# Side-chain swaps in a nanobody against an Oscillibacter DUF3795 protein

A largely helical surface that mixes nonpolar and charged side chains poses a chemical problem: a binder must cover the nonpolar ones without cutting the charges off from water or a partner. The DUF3795 domain-containing protein from Oscillibacter sp. 1-3 presents such a site to a 119-residue nanobody. All structures here are model-generated, and their binding effects are predicted rather than measured.

Target: MKRIPDEDCASICGLFCGACPSFPDECHGCLSDYVRKGCQNCADHGFLDCAVCHGVRRCCECQDFPCEKLREFSTKPVINGICNHASVIPDSLRMREVGIPQWLREKIEQHKCPACGELITWFDMGSHRCNGQKHP

Starting nanobody: EVQLLESGGGLVQPGGSLRLSCAASGRTDSIYAMAWFRQAPGKERELVSEIYKSGSTYYADSVKGRFTISRDNSKNTLYLQMNSLKPEDTAVYYCNAKTSRRGRIDDYWGQGTLVTVSS

The two are predicted to dock like this:
């Protein structure tokens, strides 16, 4: 049984880190003590500094949500028709509506393969294979 | 799964007003944001204004103070009130709806409605 995503996987920007290819072998979530290169202190995108300046833990708590920085982030990159960042605004809206614990339960269920129980990454939704079979 | 039907475009003199409407139908419960985009001849489509299901709004700098976006949830209808229109506002205006369902994000677009601001 692999590590189950906890609140550290509710990223600052709104990504579900449990769907990241680096989870859990190289990263335990954006807010954890074990974070992949590029996501340490949100080095690639600067959301940690922004959250500190605004006195919040996550963009979903910010008075300016959804700000220009977050909207711009949500549109790119698009690789092979997939933009994993596109989810940050609707997921942050959902976090505001239901709270982090319930949102995590929803995201885990969304990404869980019903056959093998593994979490399916953003990029493998609809193409996941286990036990020699392709699953939706 | 979401269909969008715009109306309200037309010809108006500078300084005039128009109200655009966009009726949404289909699986509208998954809509988390609706927006107006516009595209003038020879230019890229640009975001004009957006409204989120939380009620938060966004306006491009070029329309702030002149345009007002709103949504009637009971009728699933998006509006854009355009006041103090300028020739630079001439464009085809497109309604956009963004949906999120079980992690899948989709965009839906209307056919567009032409707004011409001309003396």
């Amino acid at each position: 049984m692999k590590r189950i995503p906890d609140e550290d996987c509710a990223s600052i920007c709104g990504l579900f880190c449990g769907a990241c290819p680096s989870f859990p072998d190289e990263c335990h979530g954006c807010l954890s003590d074990y974070v992949r290169k590029g996501c340490q202190n949100c080095a690639d995108h600067g959301f940690l500094d922004c959250a500190v300046c605004h006195g919040v833990r996550r963009c979903c708590e910010c008075q300016d949500f959804p700000c220009e920085k977050l909207r711009e982030f949500s549109t790119k990159p698009v690789i092979n028709g997939i933009c994993n960042h596109a989810s940050v605004i609707p997921d942050s809206l959902r976090m505001r509506e239901v709270g982090i614990p319930q949102w995590l339960r929803e995201k885990i269920e969304q990404h869980k393969c019903p056959a093998c129980g593994e979490l399916i990454t953003w990029f493998d939704m609809g193409s996941h294979r286990c036990n020699g079979q392709k699953h939706p | 799964e979401v269909q969008l039907l715009e109306s309200g475009g037309g010809l108006v003199q500078p300084g005039g007003s128009l109200r655009l409407s966009c009726a949404a139908s289909g699986r509208t419960d998954s809509i988390y944001a609706m927006a107006w985009f516009r595209q003038a001849p020879g230019k890229e489509r640009e975001l004009v204004s957006e409204i989120y299901k939380s009620g938060s709004t966004y306006y491009a700098d070029s329309v702030k103070g002149r345009f007002t976006i709103s949504r009637d949830n009971s009728k699933n209808t998006l509006y854009l009130q355009m006041n103090s229109l300028k020739p630079e506002d001439t464009a085809v205006y497109y309604c956009n709806a963004k949906t999120s369902r079980r992690g899948r994000i989709d965009d839906y677009w209307g056919q567009g409605t032409l707004v011409t601001v001309s003396s």

Residues are numbered sequentially along each chain, without an antibody numbering scheme. Every swap is made in the nanobody, and each candidate is built from and compared with the running best, initially the starting design.

Candidate 1. The predicted annotation for G103T is affinity-neutral. In CDR3, the glycine's backbone hydrogen bond to target Q110 gives way to threonine packing on target H111 and M125, while binder R102 gains a hydrogen bond to the Q110 backbone. Gains and losses may cancel, and the starting design stays.

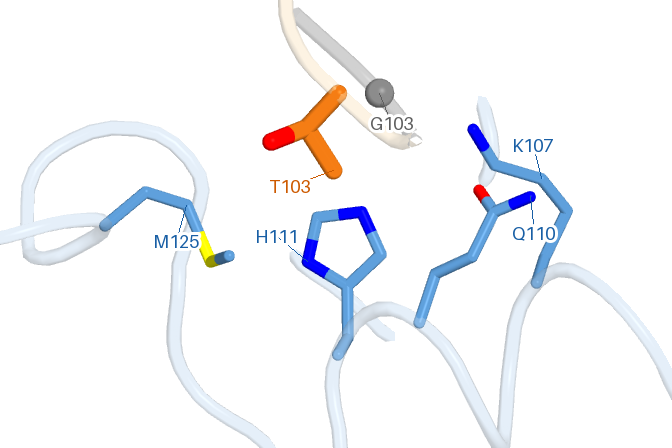
G103T near target K107, Q110, H111 and M125, with the old side chain gray, the new one orange and target residues blue. These views use one predicted model apiece and draw its polar contacts as dashes; the description keeps to bonds found in a majority of the models.

Candidate 2. Once Y32R is made, the predicted interaction is severely undermined. This CDR1 tyrosine rests on target I89, P90 and L93, whereas the arginine variant cannot be placed reliably. A charged group is probably a poor substitute for a ring on this nonpolar patch.

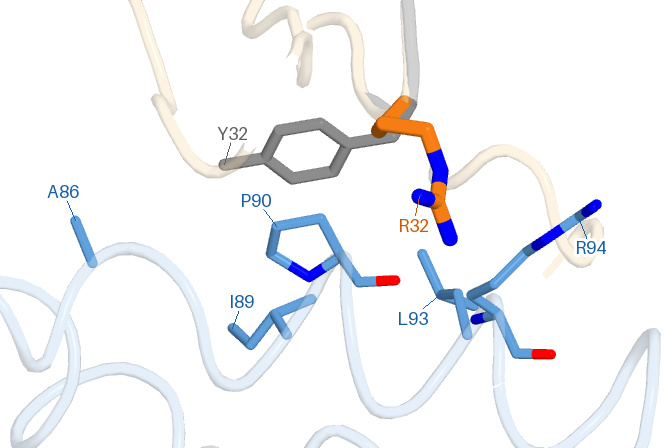
Y32R laid onto the earlier pose, near target I89, P90 and L93.

Candidate 3. Consider Y52R: relative to the running best, predicted affinity is sharply lowered. The CDR2 tyrosine lies against target P66 and I89, and with arginine no dependable binding arrangement emerges. Lost ring packing and a charge near nonpolar surface are plausible causes.

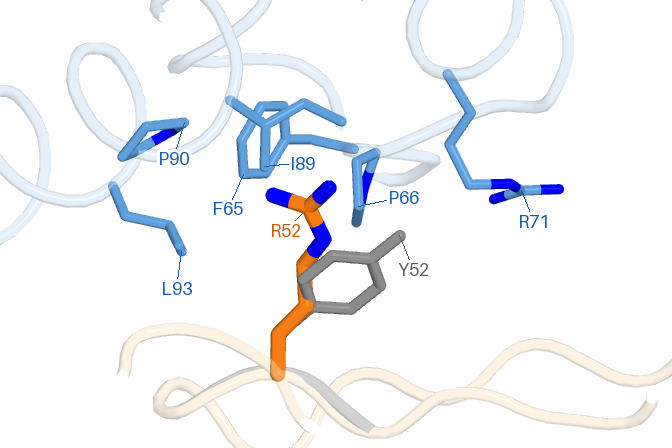
Y52R laid onto the earlier pose, near target P66, R71 and I89.

Candidate 4. In the presence of S54R, modelled binding appears greatly diminished. The CDR2 serine only grazes target L93, and the variant's position on the target is uncertain. Arginine may be too large or too charged for this spot.

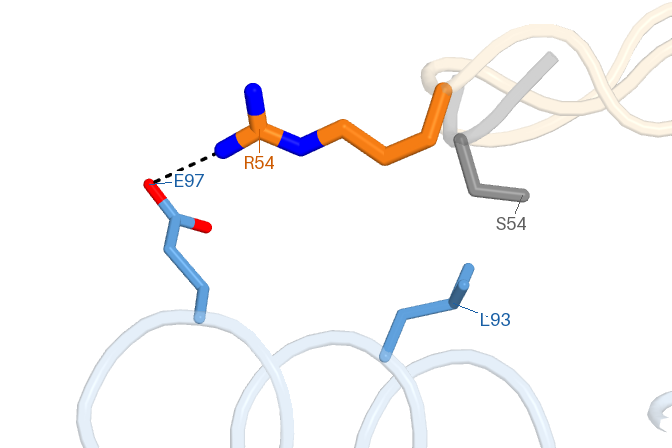
S54R near target L93 and E97.

Candidate 5. Y58K weakens the predicted interaction. The CDR2 tyrosine packs against target R71, while the lysine variant yields no trustworthy pose. Aromatic rings pair well with arginine, and lysine would bring like charges together instead.

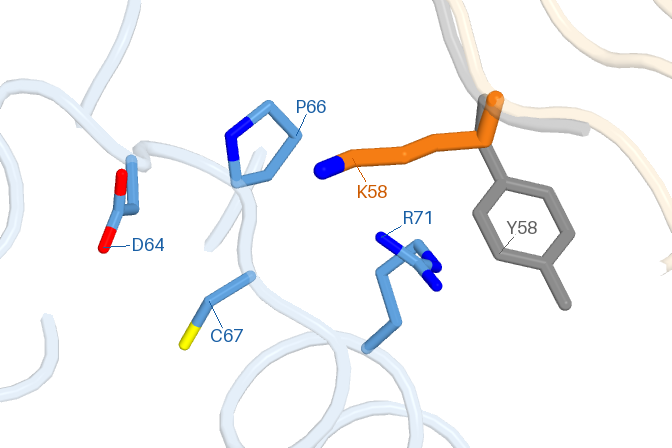
Y58K near target D64, P66, C67 and R71.

Candidate 6. K53R is predicted to be affinity-enhancing. The CDR2 lysine forms a salt bridge with target E97, which arginine keeps while adding contact with target L93. Its longer side chain and flat charged end may serve both neighbours at once. This becomes the running best.

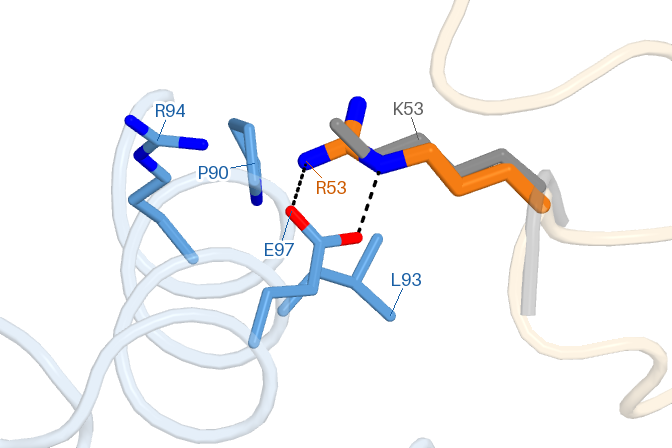
K53R near target P90, L93, R94 and E97.

Candidate 7. Once S100Y is made, the modelled interaction is undermined. The CDR3 serine contacts only target P90, whereas tyrosine packs on S87, P90 and D91 and hydrogen-bonds to D91 and K107. However, binder Y32 loses its contact with target I89, which may outweigh these additions. The running best keeps serine.

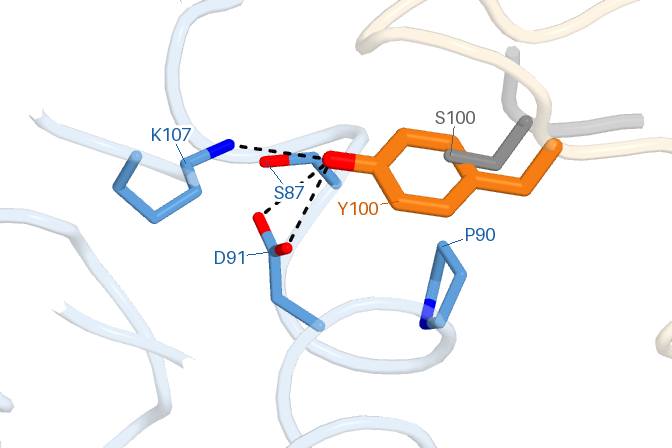
S100Y near target S87, P90, D91 and K107.

Candidate 8. Consider Y32A with R53K: predicted affinity falls far below that of the running best, and no reliable pose remains. Alanine removes the ring that covered target I89, P90 and L93, and lysine reverses the swap beside target L93 and E97. The starting design binds in the model with that lysine, so the missing ring is the likelier reason for the lost pose.

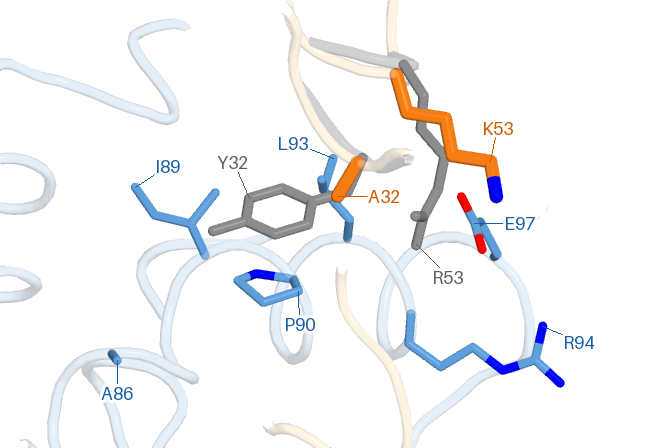
Y32A and R53K laid onto the earlier pose, near target I89, P90, L93 and E97.

Candidate 9. With I105F present, modelled binding appears diminished. The CDR3 isoleucine sits against target A86 and S87, and phenylalanine keeps both contacts while also reaching P90. The contacts do not explain the decline, and isoleucine stays.

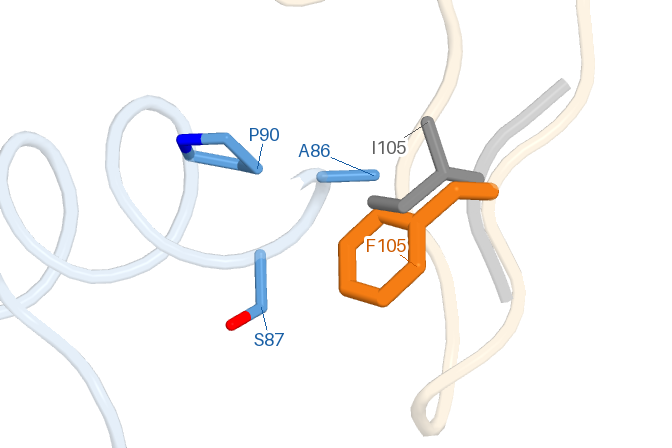
I105F near target A86, S87 and P90.

Candidate 10. Together, G103T and I105N greatly weaken the predicted interaction. The glycine only brushes target K107 and Q110, the isoleucine packs on target A86 and S87, and the double variant has no dependable placement. G103T alone was neutral in the starting design, which suggests, without proving, that polar asparagine poorly replaces the isoleucine.

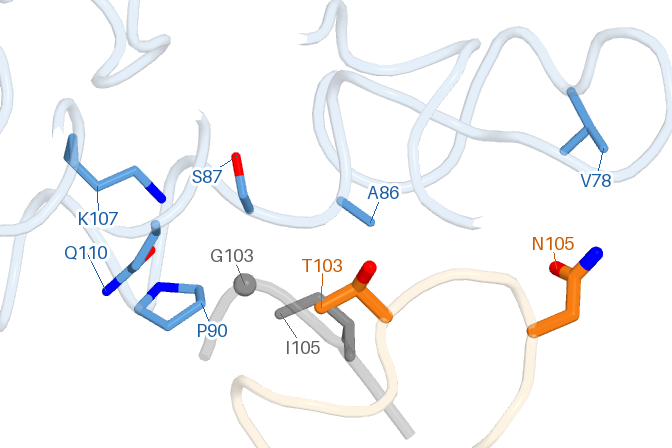
G103T and I105N laid onto the earlier pose, near target A86, S87, K107 and Q110.

Candidate 11. The prediction for E50F is strongly affinity-reducing. This CDR2 glutamate makes only marginal contact with target R71, yet the phenylalanine variant cannot be positioned with confidence. The acid may supply longer-range attraction or support the binder's own structure, though the contacts establish neither.

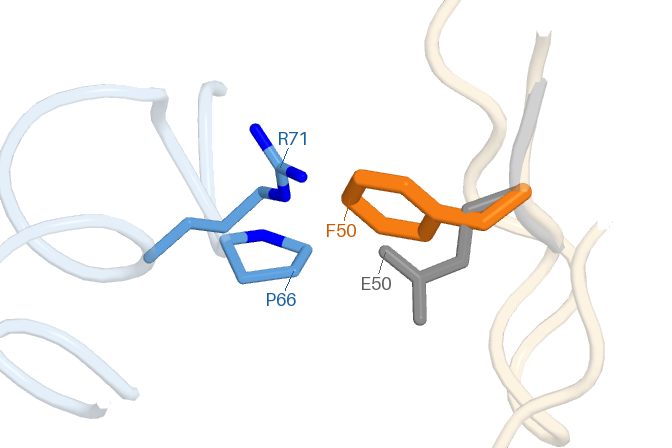
E50F near target P66 and R71.

Candidate 12. Once S54N is made, the computed interaction is strengthened. Asparagine packs against target L93, which serine hardly reaches. A modest, uncharged extension seems to fill space that arginine could not use. The swap joins K53R in the running best.

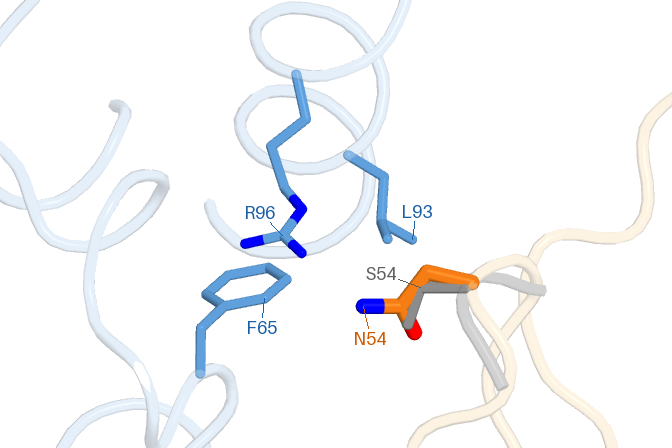
S54N near target F65, L93 and R96.

Candidate 13. Consider S100Y with G103L: predicted affinity is raised. Tyrosine again extends the serine's P90 contact to target S87 and D91, with hydrogen bonds to D91 and K107. Leucine replaces glycine's glancing contact with packing on target Q110, H111 and M125, and binder Y32 keeps its hold on target I89. S100Y alone lowered predicted affinity before N54 was present, and G103L is untested alone, so the gain belongs to the pair in this setting. Both are carried forward.

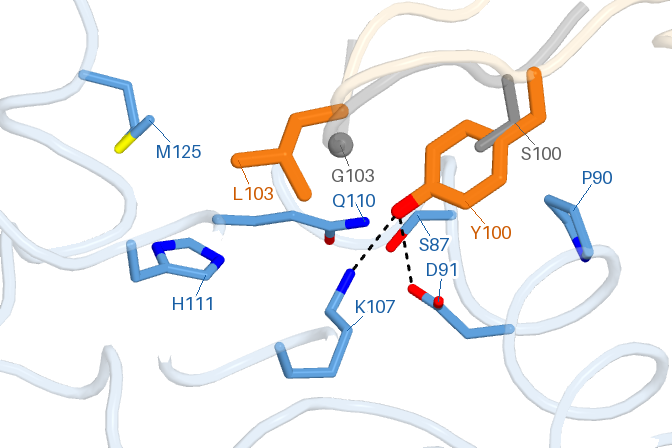
S100Y and G103L near target S87, P90, D91, K107, Q110, H111 and M125.

Candidate 14. In the presence of R53W, computed binding appears diminished. The arginine's salt bridge with target E97 disappears, and tryptophan finds no lasting contact. Bulk apparently cannot stand in for positive charge here.

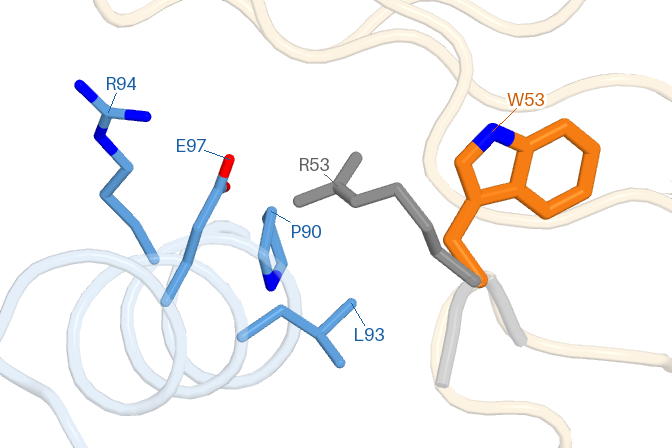
R53W near target P90, L93, R94 and E97.

Candidate 15. L103K weakens the predicted interaction. Lysine retains the leucine's packing on target H111 and M125 and trades packing on Q110 for a hydrogen bond to its backbone. Elsewhere, binder Y52 loses contact with target R71. That loss, or a charge on this partly nonpolar surface, may be responsible.

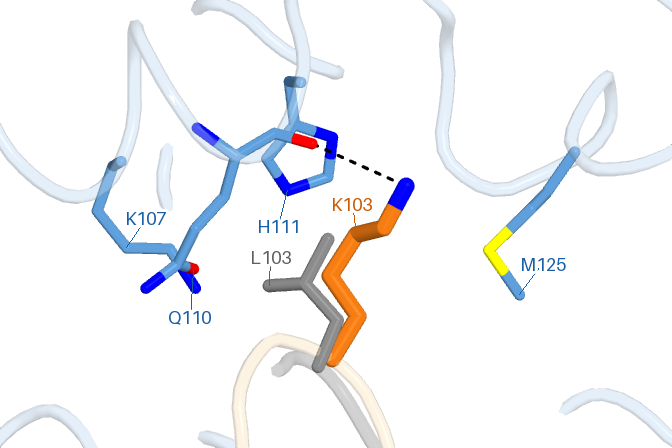
L103K near target K107, Q110, H111 and M125.

Candidate 16. N54I with Y100L is predicted to be strongly affinity-reducing. The swaps remove the asparagine on target L93 and the tyrosine that hydrogen-bonds to target D91 and K107, leaving no credible pose. Both replace polar groups with hydrocarbon, and this candidate cannot separate their effects.

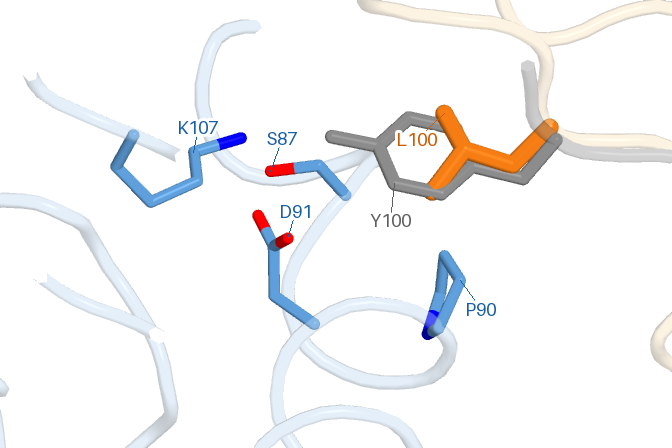
The Y100L swap of this pair, near target S87, P90, D91 and K107.

Candidate 17. Once Y100L is made alone, the modelled interaction is severely undermined. Leucine keeps the contact with target P90 but loses the packing on S87 and D91 and the hydrogen bonds to D91 and K107. The tyrosine's reach and hydroxyl probably both matter. This swap could account for the previous result, so the effect of N54I remains unknown.

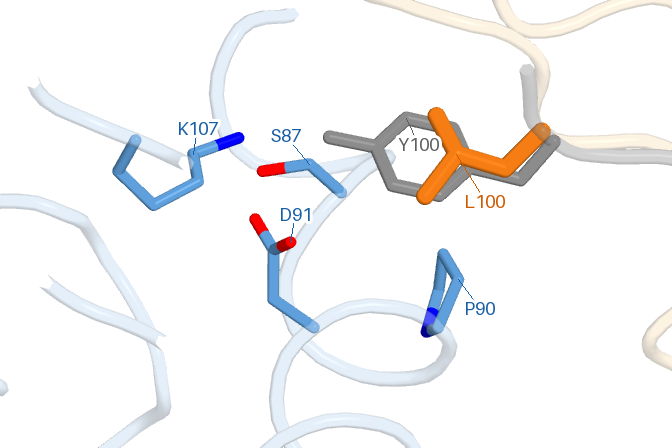
Y100L near target S87, P90, D91 and K107.

Candidate 18. Consider L103F: predicted affinity is sharply lowered. Phenylalanine touches the same target residues as leucine, Q110, H111 and M125, but binder I105 loses contact with target S87. The larger, rigid ring may displace CDR3, although the contacts hardly explain so large a drop.

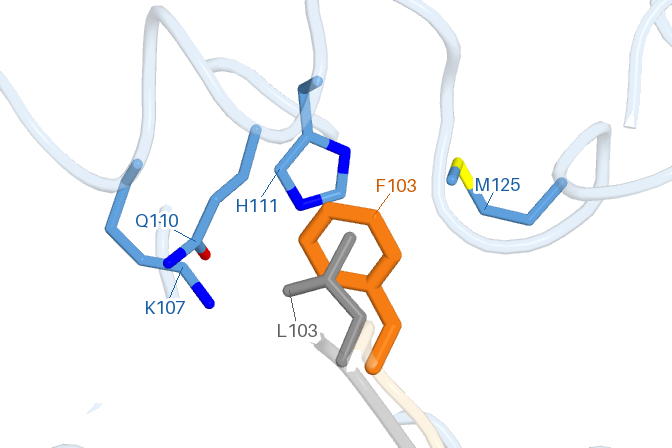
L103F near target K107, Q110, H111 and M125.

The best design overall is candidate 13, which carries K53R, S54N, S100Y and G103L. Its interface is modelled with confidence, and its predicted binding is far better than that of the starting design.

Final nanobody: EVQLLESGGGLVQPGGSLRLSCAASGRTDSIYAMAWFRQAPGKERELVSEIYRNGSTYYADSVKGRFTISRDNSKNTLYLQMNSLKPEDTAVYYCNAKTYRRLRIDDYWGQGTLVTVSS

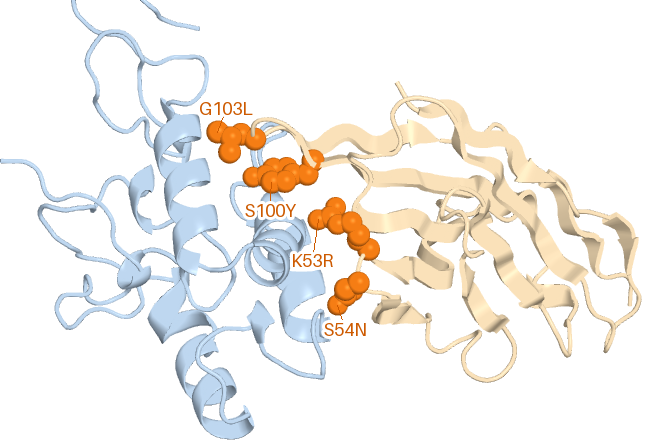
The final complex, with the target pale blue, the binder pale orange and side chains that differ from the start as orange spheres.

The predictions favor a binder that covers the target's nonpolar patch with tyrosine rings: Y32 on I89, P90 and L93, and Y52 on P66, R71 and I89. Nearby, binder Y58 rests on target R71, binder S56 hydrogen-bonds to the backbone of target F65, and binder E50 is best retained. Target E97 calls for a positive partner at binder position 53, preferably arginine, while target L93 suits a compact, neutral asparagine at position 54.

In CDR3, the predictions favor tyrosine at position 100, bonded to target D91 and K107, when N54 and L103 accompany it. They also favor medium-sized aliphatic side chains, with L103 on target Q110, H111 and M125, and I105 on target A86 and S87. The swaps to avoid are positive charges at binder positions 32, 52, 54, 58 and 103, larger aromatic groups at 50, 53, 103 and 105, and leucine at 100. Added contacts alone do not ensure better predicted binding, so each new side chain should be judged along with what its neighbours lose.